Researcher: This site on the portal protein asks a binder to cover greasy side chains on neighbouring helices, satisfy the polar groups among them, and pair with an exposed strand. Our binder is a nanobody, numbered sequentially rather than by an antibody scheme.

Target: MISSLYKFLNNNPLLVQLIGQNRVFPIFTTDTSKPSLVYNAKSLKAEVSTYEILFSINIIWTNFDTILQIEKILNQLLHFADSSIFCNLDNYIFNSLNAGGTSCIYNPQDKRYEYTINYKITYKEN

Starting nanobody: QVQLVESGGGSVQAGGSLRLSCAASGNTYSIQAMGWFRQGPGKEREGVASINTSDGDTYYTDSVKGRFTISQDNAKNTIYLQMNSLKPEDTAMYFCAGMTRTPKTKKRIELLIYWGRGTQVTVSS

Predicted structure:
């Protein structure tokens, strides 16, 4: 599931315009020349065939208005207001919603904002 | 299924202009976004411009802002990329991409990304 979601984000026409191709990284990145999306996934629940993860995306960039545009796109992609609706992605079906707890930190040494958005993803193999 | 066909590529002198077209066909009603990507010699593929086809919001990579304009026609099945003030570093294969959100049932949506074959743009100094 995580690799399918990673590929979907890295090739998304709306997102790539703002951040560039292949700018979605697991855990950390050292490249600061463009906006970066760094993700972390934590397992919340595993049942027989259904999984629940917390997918946290940290947006790292110097321009806060650009960060808000990235957030808008991410919510369009990953915030399903109706929790009964599922999407097909590769061999998975999933629901995703903004779980709240959005935070922002300014790093004065790097002169960049770090803006975190949390998505709760429920998925199973199709 | 959606098919994307690019046209309008070619060779031009630096400072010149070109207009790319991308025509979508098939189940185009589910298209939510379309955009342009490019891959230059020895470089990774990068995004250029995109449009959310439902609300008309546009997005540009910094290196083309003020020079390139993405637009869609009245049918919303075709997008254009007007490229002005072209530079040698704009030389690349330009690809059209589209994202679809297709309802399968009231409770199921299919998410897909479609790609065109590309059109070459060459800018000579």
């Amino acid at each position: 599931m995580i690799s399918s979601l990673y590929k979907f984000l890295n090739n998304n026409p709306l997102l790539v315009q703002l951040i560039g191709q292949n700018r979605v990284f697991p855990i950390f990145t050292t490249d600061t020349s463009k906006p970066s999306l760094v993700y972390n996934a934590k397992s919340l629940k595993a049942e027989v065939s259904t999984y629940e993860i917390l997918f946290s995306i940290n947006i790292i960039w110097t321009n806060f208005d650009t960060i808000l545009q990235i957030e808008k796109i991410l919510n369009q992609l990953l915030h399903f207001a109706d929790s009964s609706i599922f999407c097909n992605l590769d061999n998975y079906i999933f629901n995703s919603l903004n779980a709240g707890g959005t935070s922002c930190i300014y790093n004065p040494q790097d002169k960049r904002y770090e803006y975190t958005i949390n998505y709760k993803i429920t998925y199973k193999e199709n | 299924q959606v098919q994307l066909v690019e046209s309008g590529g070619g060779s031009v002198q630096a400072g010149g202009s070109l207009r790319l077209s991308c025509a979508a066909s098939g189940n185009t009603y589910s298209i939510q976004a379309m955009g342009w990507f490019r891959q230059g010699p020895g470089k990774e593929r990068e995004g250029v411009a995109s449009i959310n086809t439902s609300d008309g919001d546009t997005y540009y990579t910094d290196s083309v802002k003020g020079r390139f304009t993405i637009s869609q026609d009245n049918a919303k099945n075709t997008i254009y990329l007007q490229m002005n003030s072209l530079k040698p570093e704009d030389t690349a294969m330009y690809f059209c991409a589209g994202m679809t959100r297709t309802p399968k049932t009231k409770k199921r949506i299919e998410l897909l990304i479609y790609w065109g074959r590309g059109t070459q743009v060459t800018v000579s100094s």

Modeller: The structures are computed, so every effect on binding is a prediction, not a measurement. Initially, the binder's CDR2 and framework meet the helices around target L14 and Q17, while CDR3 covers target F8 and pairs with the backbone of F86 and N88. Each candidate is compared with the incumbent, the best design so far.

Researcher: What do the binder swaps Y59V and R108K do?

Modeller: Predicted binding is weaker. In CDR2, Y59 originally rests against target L14, Q17, L18 and I73, while R108 in CDR3 hydrogen-bonds to target N88. The candidate cannot be placed reliably, so its contacts are unknown.

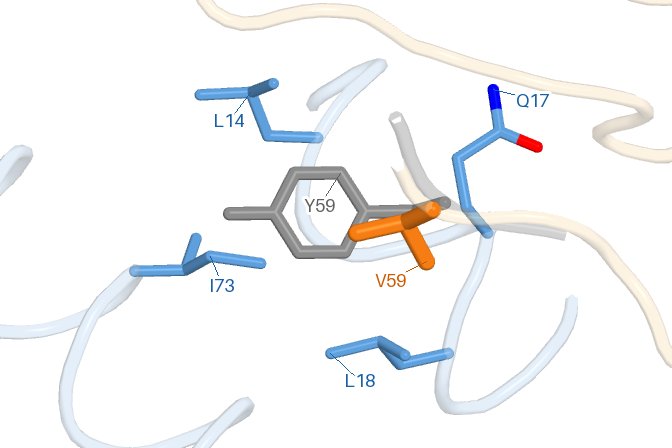
Y59V beside target L14, Q17, L18 and I73, with the old side chain gray, the new one orange and target residues blue. Each close-up shows one of several predicted models, with close polar atoms joined by dashes; only those that persist from model to model count as bonds in the text.

Researcher: And I109L with E110L, in CDR3?

Modeller: The prediction is essentially unchanged. L109 keeps the backbone bonds to target F86 and N88, while L110 only grazes N88, which glutamate lay against. Strand pairing seems to tolerate these side chains. The starting design stays.

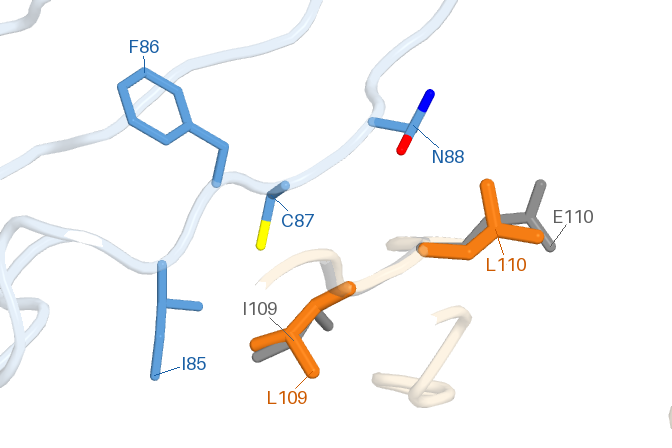
I109L and E110L along target I85, F86, C87 and N88.

Researcher: What about M99Y, also in CDR3?

Modeller: It comes out ahead in the prediction and becomes the incumbent. Tyrosine meets the same target residues as methionine, F8, P13 and L77, so its broad, rigid ring may simply fill this hydrophobic patch better. Elsewhere, binder R101 gains target F80, while a few other contacts lapse.

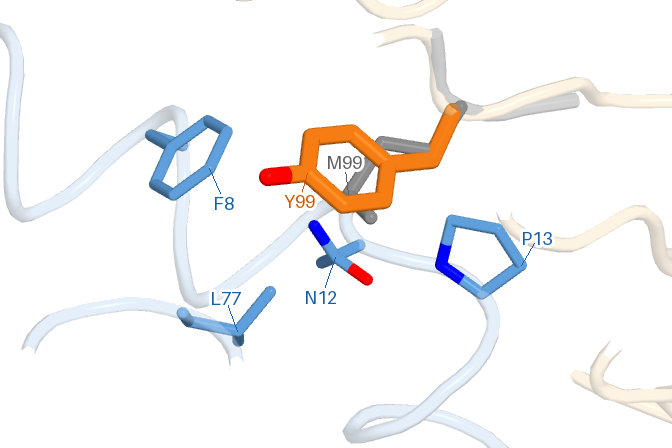
M99Y among target F8, N12, P13 and L77.

Researcher: How do A33G and M34V in CDR1 fare?

Modeller: The predicted effect is positive, and both are kept. Glycine largely gives up alanine's contact with target L14, and neither residue at 34 steadily touches the target. New hydrogen bonds join binder V48's backbone to target Q17 and binder N52 to target Q76. The surfaces may settle together better, though either swap could be responsible.

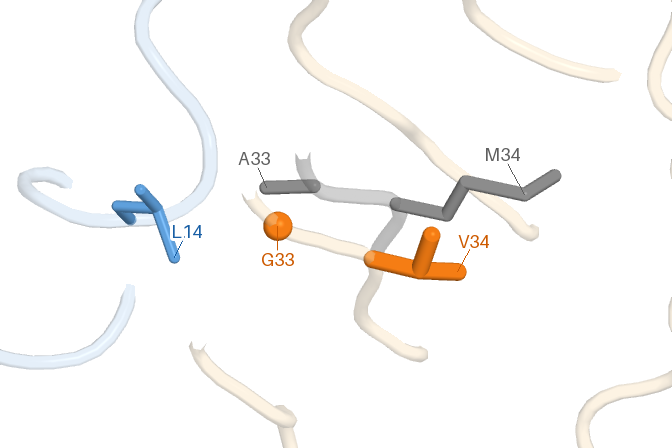
A33G and M34V with target L14.

Researcher: Does K106M in CDR3 matter?

Modeller: Predicted binding is much weaker. Lysine only brushes target I85, methionine makes no lasting contact, and binder Y99 loses target N12. These small changes do not explain so large a drop.

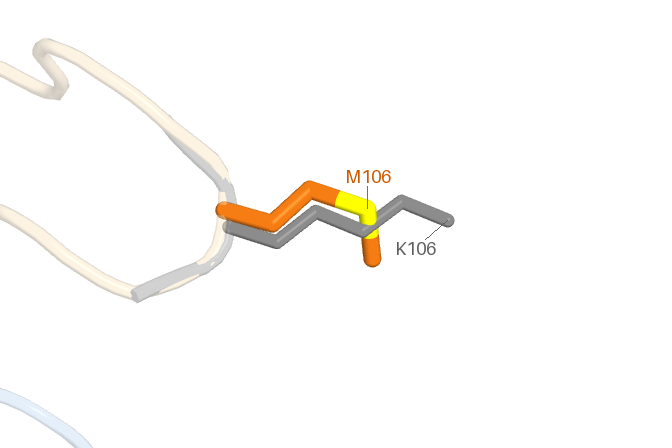
K106M, with no target residue near enough to draw.

Researcher: Suppose we combine S54R in CDR2 with L111R in CDR3?

Modeller: By the model, that candidate is far less likely to bind. R54 loses serine's faint touch on target Q76. L111 sits against target F8, C87 and F94; arginine loses F94 and reaches L77 and F80. Placing a charge in such greasy surroundings may cost more than its new hydrogen bond to L77's backbone repays, but the swap is not isolated.

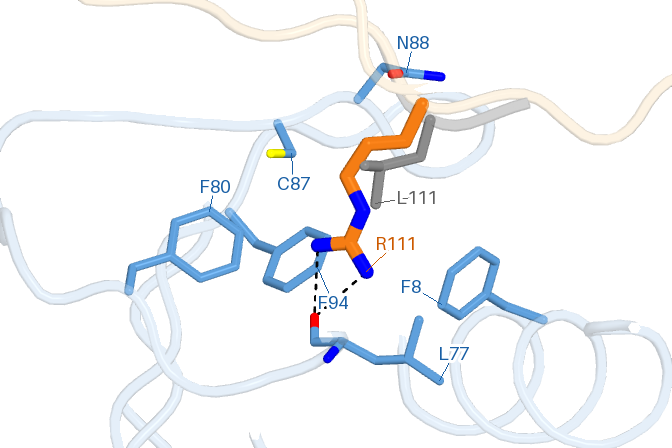
L111R among target F8, L77, F80, C87 and F94.

Researcher: What happens with N52F in CDR2?

Modeller: It scores below the incumbent. The ring spreads over target L14, K72, I73 and Q76 but forfeits asparagine's hydrogen bond to Q76. Binder K107's salt bridge to target D82 and binder I113's contact with target F8 also go. In this setting, the losses apparently outweigh the added packing.

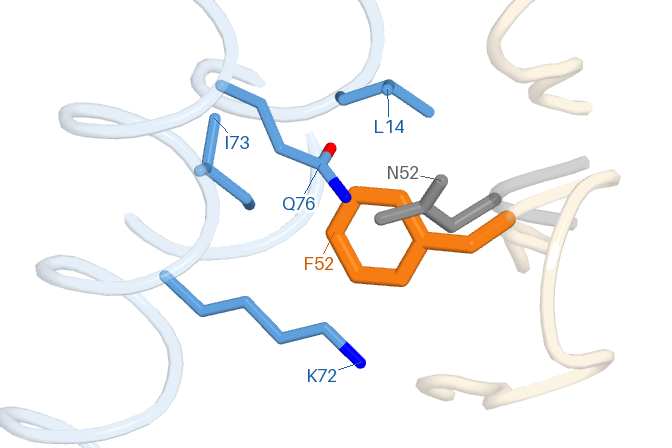
N52F beside target L14, K72, I73 and Q76.

Researcher: And removing a hydroxyl with Y59F?

Modeller: Predicted binding holds about level, so tyrosine stays. The ring keeps target L18 and trades Q69 for Q17, suggesting that the hydroxyl is dispensable.

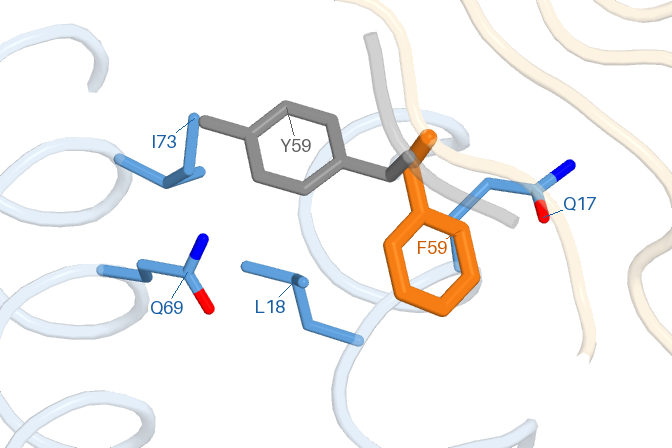
Y59F near target Q17, L18, Q69 and I73.

Researcher: What of I51V in CDR2?

Modeller: The predicted effect is neutral, and isoleucine remains. Both side chains merely skim target L14, and a new hydrogen bond from binder S50 to target Q17 brings no evident advantage.

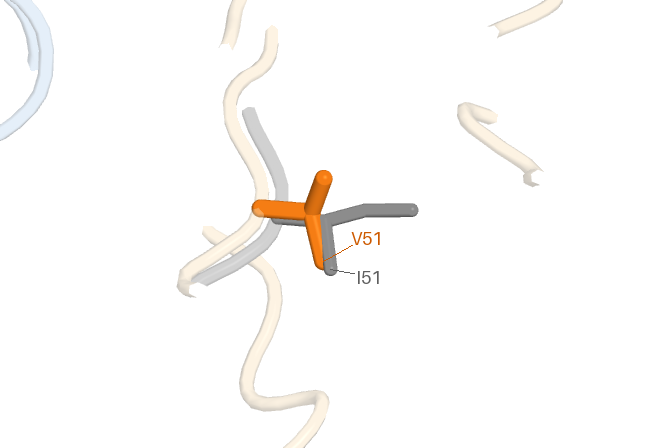
I51V, with no target residue within drawing range.

Researcher: How about Q32Y in CDR1 with Y59S?

Modeller: The pair comes out behind in the prediction. Position 32 stays marginal, while serine scarcely reaches target L18 and loses Q69. Binder Y99 also loses target F8. Together with the valine and phenylalanine candidates, this suggests that 59 prefers a ring, although both smaller residues come with a second swap.

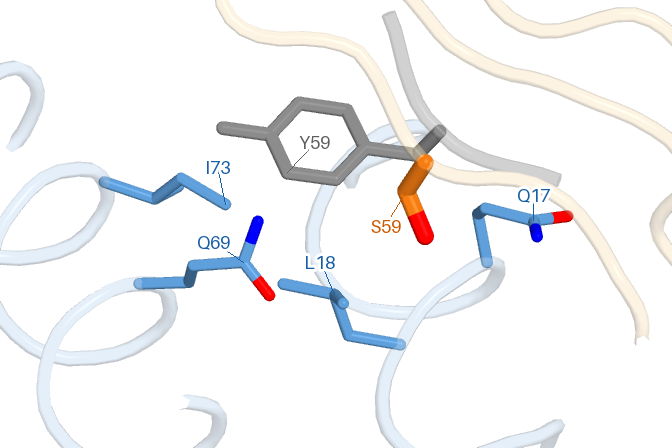
Y59S near target Q17, L18, Q69 and I73.

Researcher: What follows from K107G and I109Y in CDR3?

Modeller: Predicted binding is stronger, making this the incumbent. Glycine surrenders lysine's salt bridge to target D82 and hydrogen bond to S84. Tyrosine keeps target I85 but loses C87. Backbone pairing with target F86 and N88 survives, but the contacts do not account for the gain.

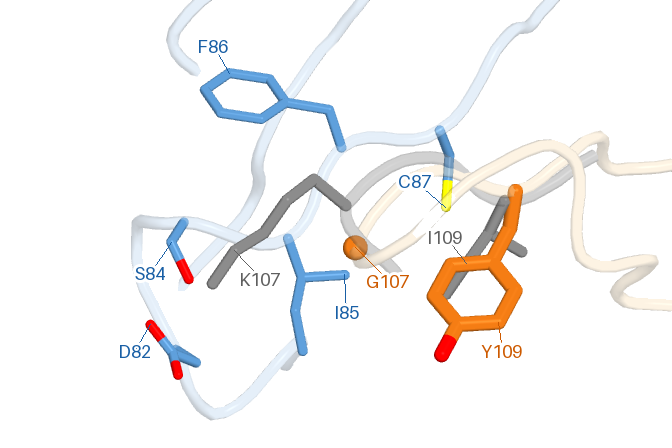
K107G and I109Y along target D82, S84, I85, F86 and C87.

Researcher: And G33N with G107A?

Modeller: The predicted effect is negative. A107 keeps its backbone bond, and N33 now presses on target L14. However, hydrogen bonds from binder V48, N52 and L111 to target Q17, Q76 and N88, respectively, disappear. Added bulk at either position may shift the binder's seating.

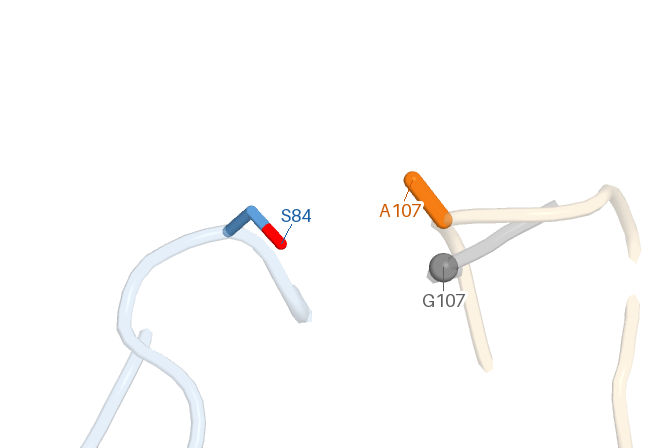
G107A beside target S84.

Researcher: What about adding acids, S54D and G107E?

Modeller: This candidate scores below the incumbent. D54 turns a faint contact with target Q76 into a hydrogen bond, and E107 adds contact with target S84 while keeping its backbone bond. Those gains do not explain the result; stripping water from the carboxylates is one possible cost.

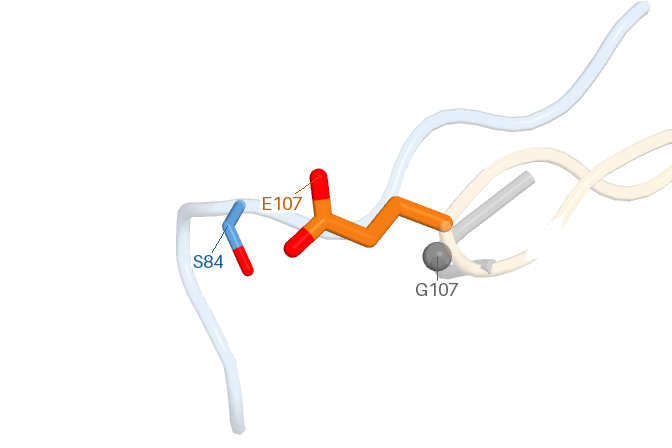
G107E beside target S84.

Researcher: How does G33T do alongside I113M in CDR3?

Modeller: It falls far behind in the prediction. M113 keeps target F8, N12 and P13 but loses N11. T33 leans on target L14, and the bonds from binder V48 and N52 vanish, just as with asparagine. That repetition suggests crowding at 33 without proving it.

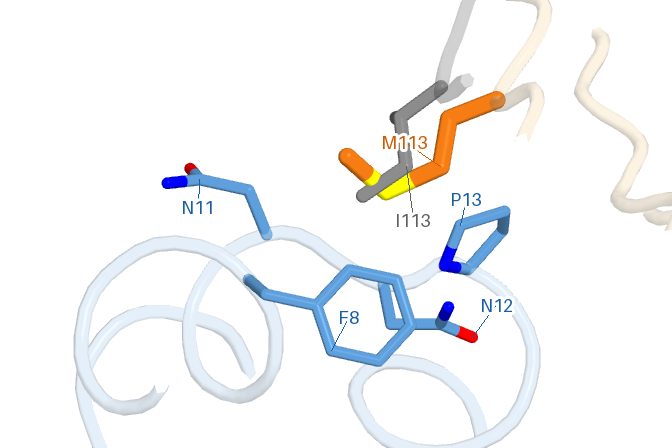
I113M among target F8, N11, N12 and P13.

Researcher: Suppose N52F comes with L111P?

Modeller: The pair scores above the incumbent and replaces it. F52 covers target L14, I73 and Q76, while binder D55 takes over hydrogen bonding to Q76 and binder S50 bonds to target Q17. Salt bridges to target K72 are lost. Proline leaves target F8, C87 and F94 and rests on N88, without leucine's backbone bond. Since N52F alone scores below an earlier incumbent, its value may depend on context, or proline may supply the gain.

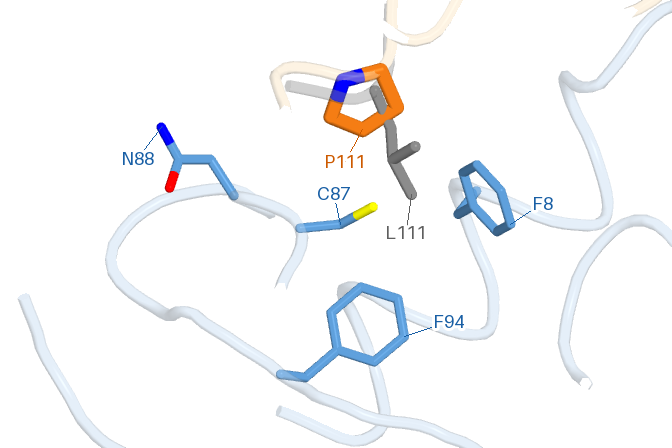
L111P with target F8, C87, N88 and F94.

Researcher: What do S50E and D55N do in CDR2?

Modeller: The predicted effect is strongly negative. S50 and D55 hydrogen-bond to target Q17 and Q76 in the incumbent, but no dependable arrangement emerges for the candidate. A long, charged glutamate may not fit serine's space, though that is conjecture.

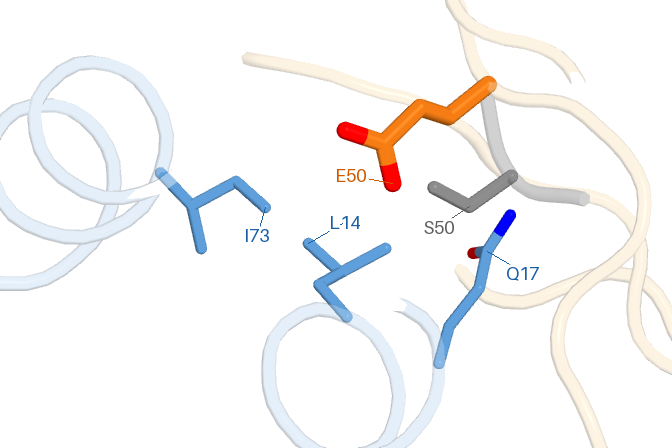
S50E near target L14, Q17 and I73.

Researcher: And S54R with I113T?

Modeller: They roughly tie in the prediction, and the incumbent stays. Arginine, like serine, hardly reaches target Q76. Threonine keeps target P13 but loses N11. Tolerance of S54R here points toward L111R as the trouble in the earlier pairing.

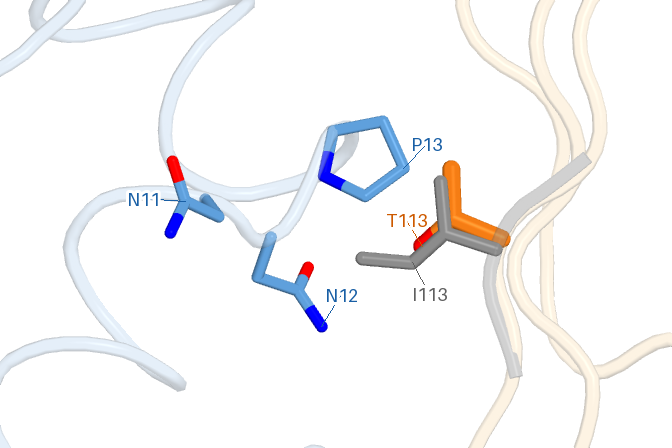
I113T beside target N11, N12 and P13.

Researcher: What about S50N with R108K?

Modeller: Modelled binding is far weaker. N50 still touches target Q17 and K108 still touches target I93, but serine's hydrogen bond to Q17 and arginine's to target N88 and N126 are gone. Similar polarity apparently cannot replace the original geometry, though the blame cannot be divided.

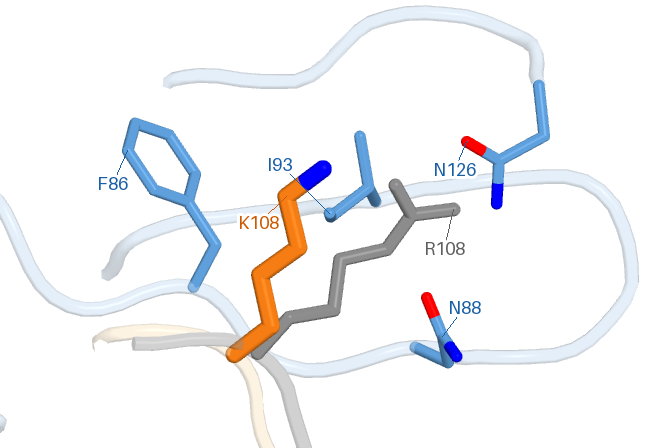
R108K among target F86, N88, I93 and N126.

Researcher: Which design is best overall?

Modeller: The one carrying A33G, M34V, N52F, M99Y, K107G, I109Y and L111P. It comes out far ahead of the start in the prediction, with a confidently modelled interface.

Final nanobody: QVQLVESGGGSVQAGGSLRLSCAASGNTYSIQGVGWFRQGPGKEREGVASIFTSDGDTYYTDSVKGRFTISQDNAKNTIYLQMNSLKPEDTAMYFCAGYTRTPKTKGRYEPLIYWGRGTQVTVSS

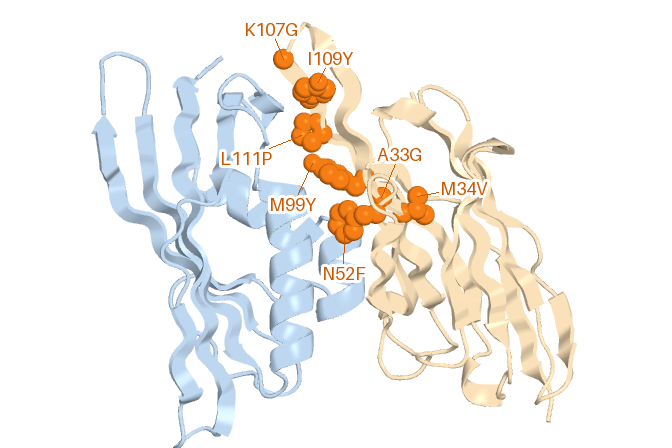
The whole final complex, with the target pale blue, the binder pale orange and side chains that differ from the start as orange spheres.

Researcher: So what does this target want from a binder?

Modeller: The predictions favor aromatic rings over the helices: binder Y99 on target F8 and L77, tyrosine or phenylalanine at 59 on target L18, and, in company with P111, F52 on target L14 and I73. They favor backbone pairing from binder 107 and 109 to target F86 and N88, with hydrogen bonds from binder S50, D55 and R108 to target Q17, Q76 and N88, respectively.

They also favor keeping binder K106, for unclear reasons, and glycine at 33 and 107. They lean against arginine at 111, lysine at 108, larger residues at 50 and small ones at 59. Much of that evidence comes from paired swaps, so each preference is best judged alongside its neighbours.